Notebook: an antibody Fv against a TonB C-terminal domain-containing protein

The target is a TonB C-terminal domain-containing protein from Gemmatimonadota, with this sequence: MRWSFSRLALCAVAAACVTTTTRAWLPSPANPTYTTTTAEPVLAEYVRLQCEVLRKAQHPDTGSARFVVDVDTSGTATRAELVRGTPDPLLDGVFGTVAAQLKFAAAPKAHREPVGIAYRCDGDRAHVTVTTPAR
The starting antibody Fv, with each chain numbered sequentially from its first residue: VH: EVKLVESGGGLVKLGGSLKLSCAASGFTFSRHSMSWVRQTPEKRLELVAAIDHLLGITYYPDTVKGLFTISRDNAKNTLYLQMSRLKSEDTALYYCTRHPPGSTKGRLSDYWGQGTSVTVSS VL: DIVLTQSTSSLSASLGDRVTITCRASQDISVYLSWYQQRPDGTVKLLIYYIDDLQSGVPSRFSGSGSGTDYSLTITNLEQEDIATYFCQQRYSYPGITFGGGTKLEIK

Predicted starting complex, target first:
Amino acid sequence: MRWSFSRLALCAVAAACVTTTTRAWLPSPANPTYTTTTAEPVLAEYVRLQCEVLRKAQHPDTGSARFVVDVDTSGTATRAELVRGTPDPLLDGVFGTVAAQLKFAAAPKAHREPVGIAYRCDGDRAHVTVTTPAR
Amino acid sequence: EVKLVESGGGLVKLGGSLKLSCAASGFTFSRHSMSWVRQTPEKRLELVAAIDHLLGITYYPDTVKGLFTISRDNAKNTLYLQMSRLKSEDTALYYCTRHPPGSTKGRLSDYWGQGTSVTVSS
Amino acid sequence: DIVLTQSTSSLSASLGDRVTITCRASQDISVYLSWYQQRPDGTVKLLIYYIDDLQSGVPSRFSGSGSGTDYSLTITNLEQEDIATYFCQQRYSYPGITFGGGTKLEIK
Repeated sequence: MRWSFSRLALCAVAAACVTTTTRAWLPSPANPTYTTTTAEPVLAEYVRLQCEVLRKAQHPDTGSARFVVDVDTSGTATRAELVRGTPDPLLDGVFGTVAAQLKFAAAPKAHREPVGIAYRCDGDRAHVTVTTPAR
Repeated sequence: EVKLVESGGGLVKLGGSLKLSCAASGFTFSRHSMSWVRQTPEKRLELVAAIDHLLGITYYPDTVKGLFTISRDNAKNTLYLQMSRLKSEDTALYYCTRHPPGSTKGRLSDYWGQGTSVTVSS
Repeated sequence: DIVLTQSTSSLSASLGDRVTITCRASQDISVYLSWYQQRPDGTVKLLIYYIDDLQSGVPSRFSGSGSGTDYSLTITNLEQEDIATYFCQQRYSYPGITFGGGTKLEIK
């Protein structure tokens, strides 16, 4: 699997730039591909494991992230970019990695697909919804 | 009893290659993320590779990206580190580490092996 | 690239003492701070995770504290077996885990 950084900073040329968290992910051929439906249970297990940490960090038991996924003509994701993250950078990383492994329908042109990932912690369980807007 | 046994270290010349192995037992290997952490001669600890148990997500610091490859074989309960184009800076004791199952505990290394030594010489 | 600084590289103390080892992060790392013990024989154990939660099997004389950028490991009633080097670790910038430089504890 691969991940990448993008540095998002407001800085003067001579001043130290503030390094932000990773905002983009590339697919890895070694990793499985997912539909939005098949991604949900994998992500839910990850969120379930993180729910205790979210509570300790005093984060809400629900949250969401939004991505934009670059998609080639075969429907294969080529890059996922974080638009708005969760309170937890670890979840953003997991969500971004799976977003970069999504498979969509083939299309005549390469395009960009908005992807939402929402989660809810519910006791010892978690629920995740992966959505794309209607085309 | 959780047990992690590293092997494959040794003396290697600059530019050479080595493949490290870590045999795991005493736990359900496929439920755990795993890492390689090295300790330099200066005693600094550095993560050199990590692999996720659910997604197979890998991580490498920039110092070894493109040179080291972490992999796992869940059927054999074995973690691997392929190292290529070795430099003197890669001389270290290499530890196999396990992350707790479903760990939300800061994704930390709850068990460490004894390490396998890699020495890169000119 | 979150830097963890353990400003004291070596510390000597007497049996029964209370010692405090510090770790400063280059930015706020929320709850993602851990402590490890490396004994002289090279054996490494997890002591504390999420700042102040004790790993199973770790004696209660170990405790952690801190928030934001400033963290501490405290050992009370120091025992011979506590001769070790202590490392802090952050995982806030997952997957970019980093460690502190270590603090070697010796007993006089």
Every structure described here, and every gain, loss or tie in binding, is a computational estimate and not a measurement.

The first substitution was light Y50H, in CDR-L2. The baseline, here the starting design, could not be placed reliably on the target, so what Y50 touched was unknown. In the Y50H variant, the binder's hold on the target was predicted to be about unchanged, and the baseline kept Y50. The modelled H50 lay against target V53 and K56, and its backbone hydrogen-bonded to K56. With no reliable earlier pose to compare, these contacts do not explain the tie.

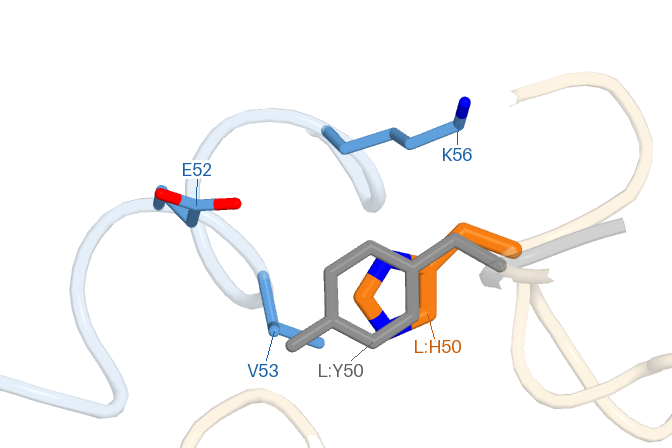
Light Y50H in close-up, with the old side chain gray, the new one orange and target residues E52, V53 and K56 blue. The close-ups each come from a single predicted structure, whose polar contacts are dashed; the description keeps to bonds found in a majority of the models.

Next came heavy I57N, in CDR-H2, which exchanged a greasy side chain for a polar amide. The contacts of I57 were again unknown. Log: mut=heavy I57N vs ref=baseline -> worse, as predicted. The baseline was kept. N57 could not be placed with confidence either, so the contacts offer no reason for the loss.

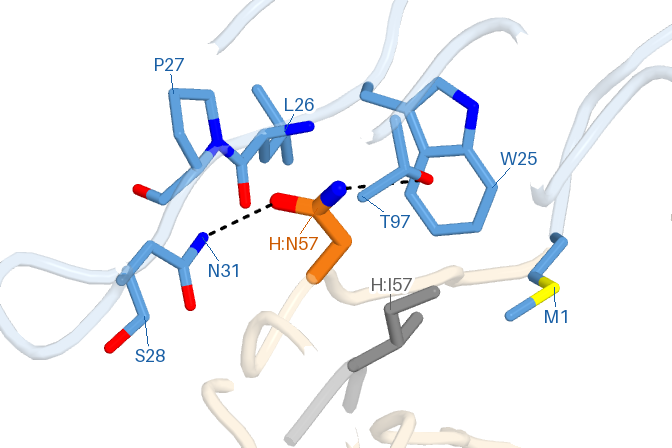
Heavy I57N in close-up, with target residues including W25, P27, N31 and T97.

Heavy L54Q/I57S changed two CDR-H2 residues at once, both greasy to polar, and neither original had a dependable position. The affinity conferred by L54Q/I57S was predicted to trail that of the baseline, which stayed in place. Neither new side chain could be located on the target. Lost greasy surface may have contributed, but the pair does not show which position mattered.

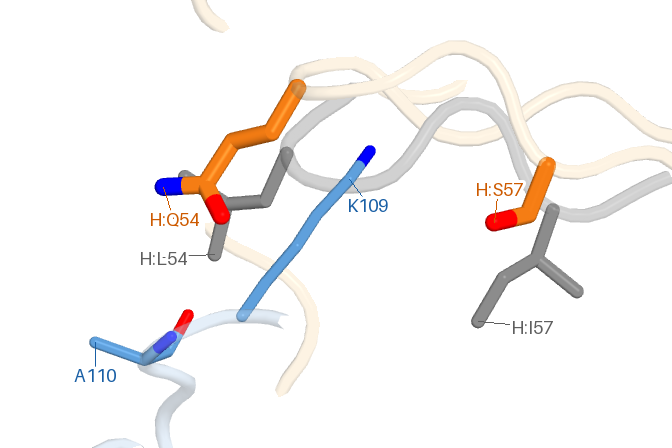
Heavy L54Q/I57S, with the old binder laid onto the new pose, near target residues K109 and A110.

Heavy H53I/T104H joined a CDR-H2 substitution to one in CDR-H3; the old contacts of H53 and T104 were unknown. The pair was evaluated for its effect on binding to the target, and the predicted call was favorable. Both substitutions passed into a new baseline, whose pose was now settled. I53 made no lasting contact, while H104 lay against target L49. The larger, aromatic histidine probably offers L49 more surface than threonine could, though H53I was not tested apart from it.

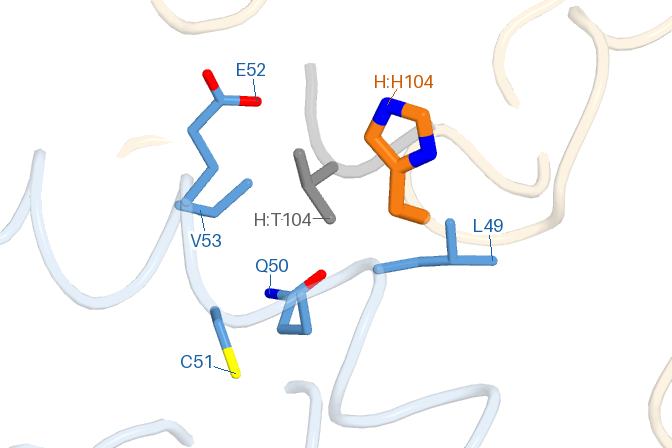
Heavy T104H in close-up, with target residues L49, Q50, C51, E52 and V53.

In heavy L54E, the leucine being replaced rested against target E45. With E54 in place, the binder was predicted to grip the target far more loosely than the baseline did, so L54 stayed. No trustworthy pose emerged for the variant. The likely reason is that glutamate swaps a greasy contact for a negative charge close to another negative charge, E45.

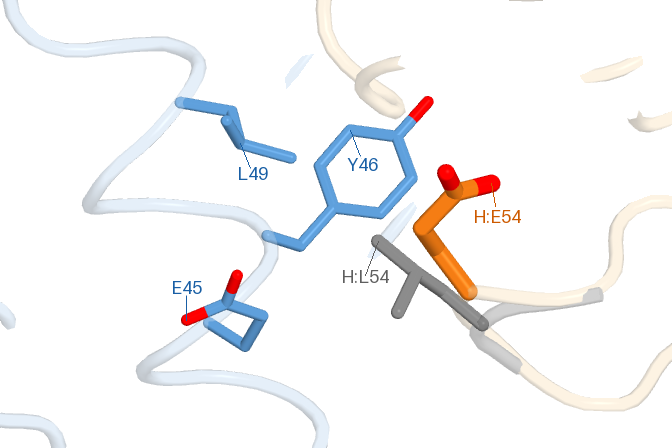
Heavy L54E, with the variant laid onto the earlier design's pose, near target residues E45, Y46 and L49.

Heavy T58Q/light Y92W/light Y94D touched both chains. Heavy T58 hydrogen-bonded to target N31 through both backbone and side chain; light Y92 sat on P89, and light Y94 lay against L90, G93 and V94. With these three substitutions, binding was predicted to weaken greatly, and the baseline was unchanged. The new residues had no dependable placement. A charged aspartate is a poor match for the greasy L90 and V94, which may be part of the cost, but the three were not separated.

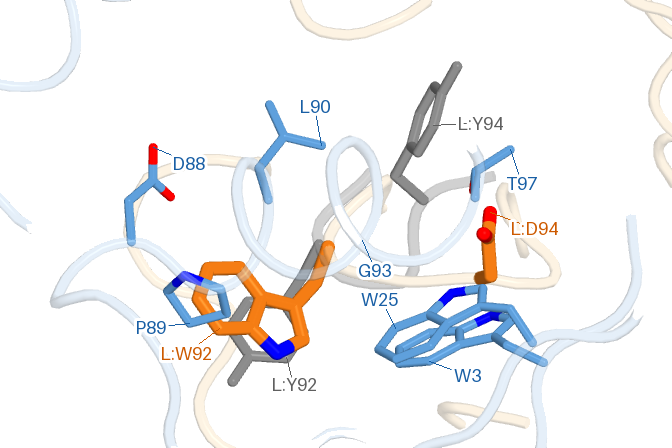
Light Y92W/Y94D, with the variant laid onto the earlier design's pose, near target residues including W3, P89, L90 and G93.

Heavy L54K/light S93T returned to L54, still resting on target E45, and also altered S93 in CDR-L3, which lay against target W3 and hydrogen-bonded to it through its backbone. In this variant, the binder's hold on the target was predicted to be far weaker. The baseline kept both residues. No reliable new contacts were modelled. Lysine's charge is opposite to that of E45, yet it did not rescue the pair, perhaps because the greasy contact of L54 was given up.

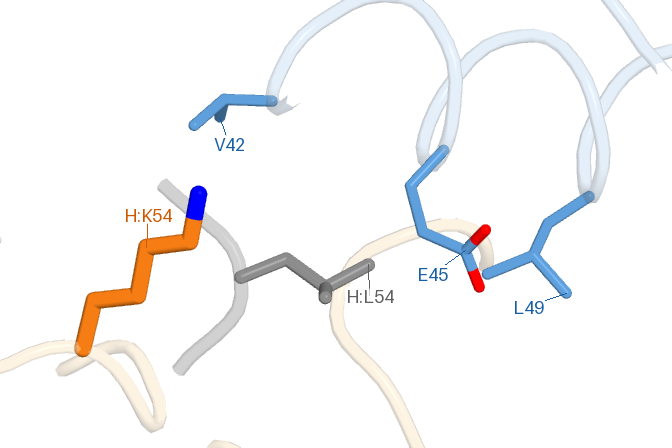
Heavy L54K, with the variant laid onto the earlier design's pose, near target residues V42, E45 and L49.

Heavy G56K/light Y92D/light S93L followed. Heavy G56 only grazed target N31, P32 and Y34; light Y92 sat on P89, and light S93 held its contacts with W3. Log: mut=heavy G56K/light Y92D/light S93L vs ref=baseline -> far worse, as predicted. None of the three was kept, and none of the new side chains could be placed. Losing the tyrosine ring beside P89 is one plausible cost, but the set does not isolate it.

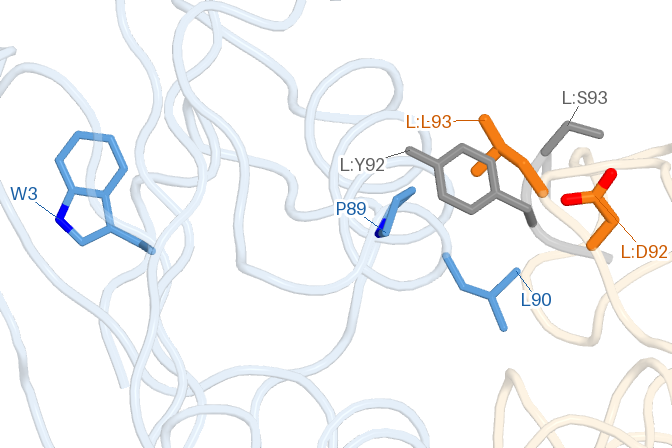
Light Y92D/S93L in close-up, with target residues W3, P89 and L90.

Heavy L55A/light D53I replaced two residues with defined roles. Heavy L55 packed against target Y46 and V94, and its backbone hydrogen-bonded to Y34; light D53 formed a salt bridge with K56. The affinity conferred by the pair was predicted to trail that of the baseline by a wide margin, so both originals remained. The variant's contacts could not be resolved. Isoleucine has no charge to pair with K56 and alanine is much smaller than leucine; either could be to blame.

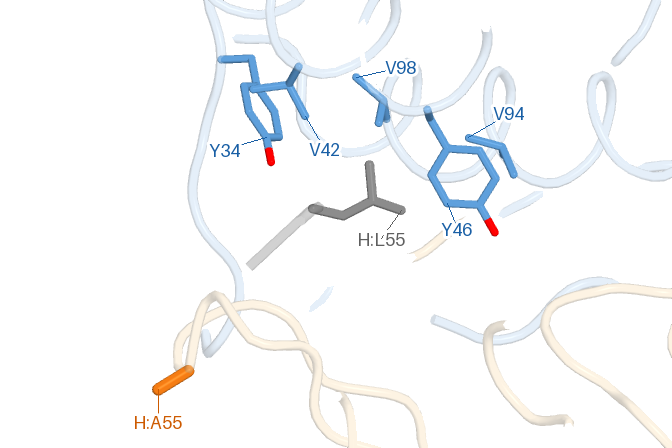
Heavy L55A, with the variant laid onto the earlier design's pose, near target residues Y34, V42, Y46, V94 and V98.

Heavy I57S/heavy P101M/light Y50H brought back two earlier substitutions alongside a new one. Heavy I57 packed on target N31, heavy P101 had no lasting contact, and light Y50 lay against V53 and K56. The variant was evaluated for its effect on binding, and the predicted call was favorable. All three substitutions entered the new baseline. S57 merely grazed T97 and Q101, M101 touched nothing steadily, and the backbone of H50 hydrogen-bonded to K56. The pose also shifted: heavy L55 gained T97 but lost Y46 and its bond to Y34, heavy L54 left E45, and light V31 reached K56. This mixture does not clearly explain the gain.

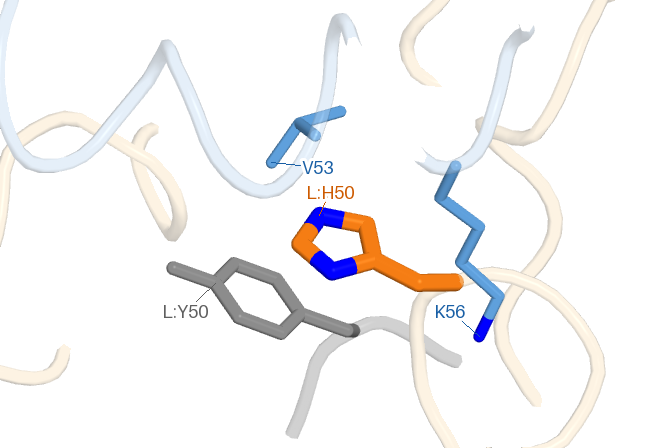
Light Y50H in close-up, with target residues V53 and K56.

Heavy D52F/heavy G102I/light Y92I came next. Heavy D52 had no lasting contact, heavy G102 brushed target L49, and light Y92 sat on P89. Once these were made, the binder was predicted to grip the target far more loosely than the baseline did, and all three were dropped. The new residues lacked a reliable pose. Isoleucine is greasy but not aromatic, so the missing ring at position 92 may have hurt, along with whatever the two bulky heavy-chain substitutions did.

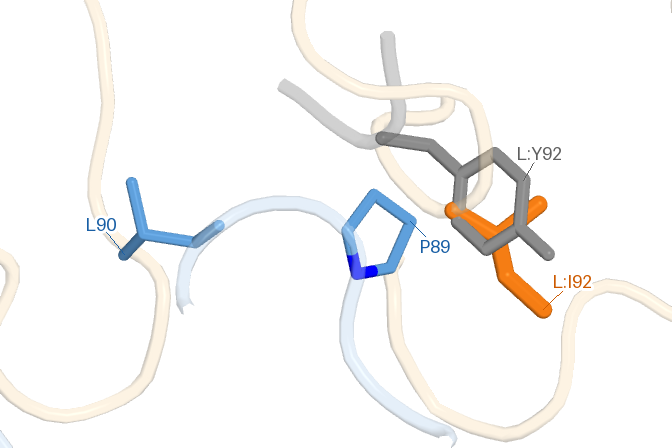
Light Y92I in close-up, with target residues P89 and L90.

Light Y32I/Y94W altered two tyrosines. Y32, in CDR-L1, hydrogen-bonded to target Q50 and D88 and packed on V53, D88 and L90; Y94 lay against L90 and G93. With Y32I/Y94W, binding was predicted to weaken greatly, and both tyrosines stayed in the baseline. No confident placement was found for the replacements. Isoleucine's side chain cannot form hydrogen bonds, a likely loss at position 32, although Y94W clouds the comparison.

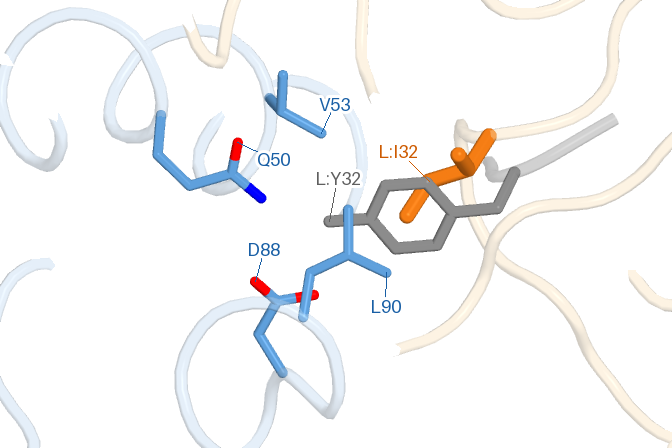
Light Y32I, with the variant laid onto the earlier design's pose, near target residues Q50, V53, D88 and L90.

Heavy G56L was a single substitution in CDR-H2, at a glycine with no lasting contact. In the G56L variant, the binder's hold on the target was predicted to be far stronger, and L56 joined the baseline. It packed on target P32. After a shift in pose, heavy L55 regained Y46, heavy H104 hydrogen-bonded to E52, and the backbones of light Y92 and target L90 bonded to each other. The probable reason is the added greasy surface, which glycine lacks.

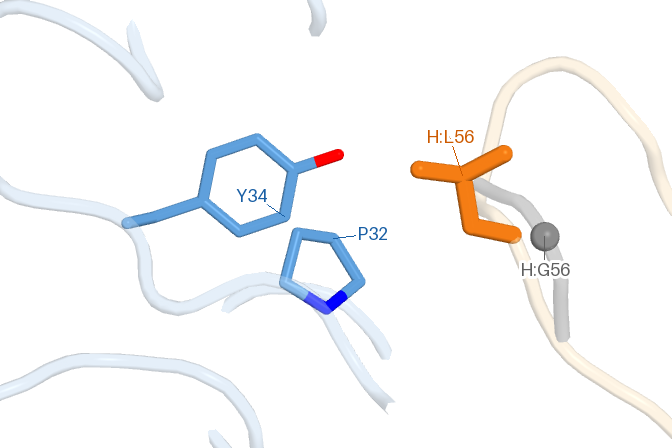
Heavy G56L, with the old binder laid onto the new pose, near target residues P32 and Y34.

Heavy L55M exchanged one greasy residue for another. L55 packed on target Y46, V94 and T97. Log: mut=heavy L55M vs ref=baseline -> worse, as predicted. L55 was retained. M55 kept only V94; the bond from the side chain of heavy S103 to the backbone of Y46 also went, as did the backbone pairing of light Y92 with L90. Both residues are greasy, so side-chain shape probably matters here as well as polarity.

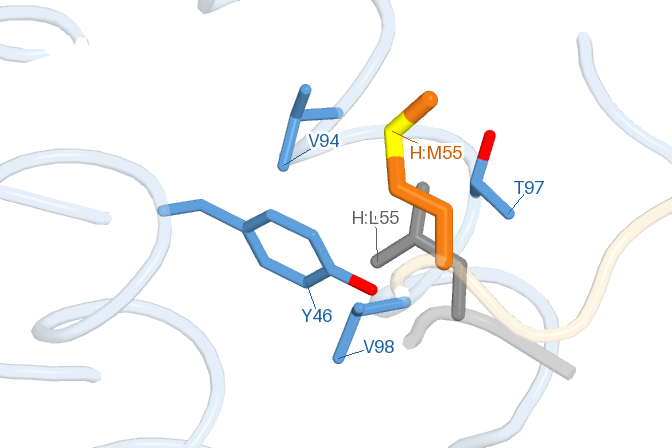
Heavy L55M in close-up, with target residues Y46, V94, T97 and V98.

Heavy L54V/S103D/H104L altered three contact residues. L54 lay on target Y46; S103 packed there too, its side chain bonded to the Y46 backbone; H104 packed on L49 and V53 and hydrogen-bonded to E52. The affinity conferred by this trio was predicted to trail the baseline's by a wide margin, and none was adopted. V54 just grazed V42, D103 found no steady partner, and L104 moved to Y46. In the shifted pose, heavy L55 lost Y46, light Y94 lost V94, and the Y92 backbone bond to L90 disappeared. Leucine's side chain cannot replace histidine's hydrogen bond to E52, one likely cost among several.

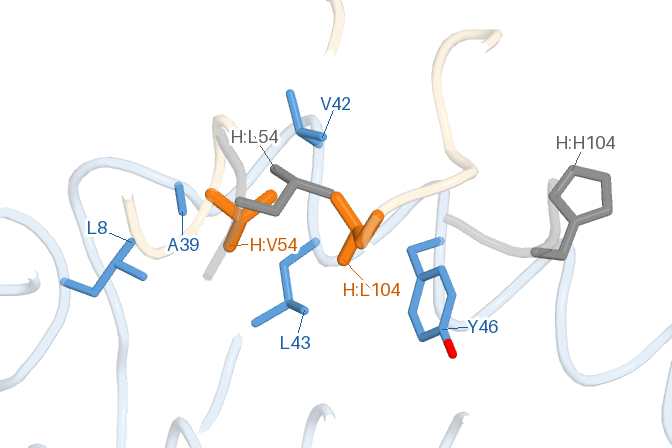
Heavy L54V/H104L, with the old binder laid onto the new pose, near target residues including V42, L43 and Y46.

The last variant was heavy T58L/light Y32N. Heavy T58 grazed target S28, while light Y32 still bonded to Q50 and D88 and packed on V53, D88 and L90. It was evaluated for its effect on binding, and the predicted call was strongly unfavorable; the baseline stood. L58 gained packing on A30 and a backbone hydrogen bond to N31, but N32 only skimmed L90, and heavy H104 lost E52 as the pose shifted. Asparagine has no aromatic ring, so Y32N is the likelier source of the loss, though the pair leaves this unproven.

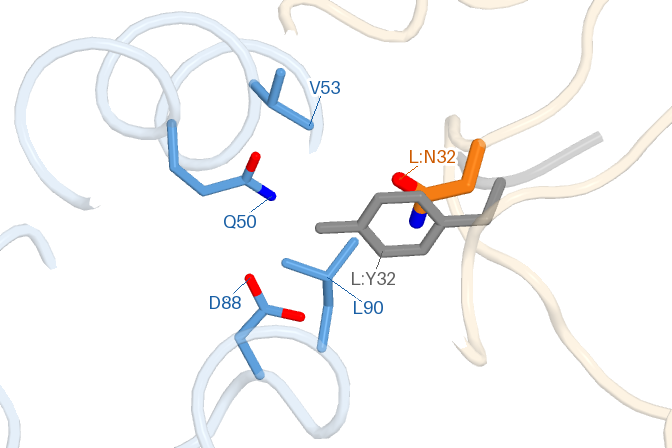
Light Y32N in close-up, with target residues Q50, V53, D88 and L90.

The best design overall was therefore the G56L variant, which carries heavy H53I, G56L, I57S, P101M and T104H with light Y50H, and is predicted to bind far better than the start: VH: EVKLVESGGGLVKLGGSLKLSCAASGFTFSRHSMSWVRQTPEKRLELVAAIDILLLSTYYPDTVKGLFTISRDNAKNTLYLQMSRLKSEDTALYYCTRHPMGSHKGRLSDYWGQGTSVTVSS VL: DIVLTQSTSSLSASLGDRVTITCRASQDISVYLSWYQQRPDGTVKLLIYHIDDLQSGVPSRFSGSGSGTDYSLTITNLEQEDIATYFCQQRYSYPGITFGGGTKLEIK

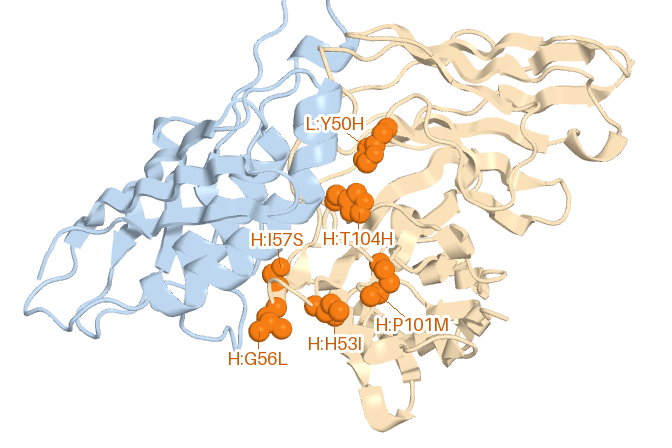
The whole final complex, with the target pale blue, the binder pale orange and the side chains that differ from the start shown as orange spheres.

For this target, the predictions favor a greasy run in CDR-H2: leucines at heavy 54, 55 and 56, facing target Y46, V94, T97 and P32. Charge at 54 was costly on its own as glutamate, and even methionine at 55 lost ground. Position 57 is less settled: asparagine alone did worse, yet serine was part of an improved set. In CDR-H3, the predictions favor a small hydroxyl at 103 for the backbone of Y46, and histidine at 104 for L49, V53 and E52, though neither was tested alone.

On the light chain, they favor tyrosine at 32, which combines a ring with hydrogen bonds to Q50 and D88, and tyrosines at 92 and 94 against P89, L90, G93 and V94. Every replacement at these three positions fell in a losing set, but never by itself. Acids at 52 and 53 suit the positive charge of K56, so a greasy residue there looks unwise, while position 50 accepted either tyrosine or histidine. What to avoid, on these predictions, is charge against the greasy patches, lost aromatic rings on the light chain, and trimmed leucines in CDR-H2.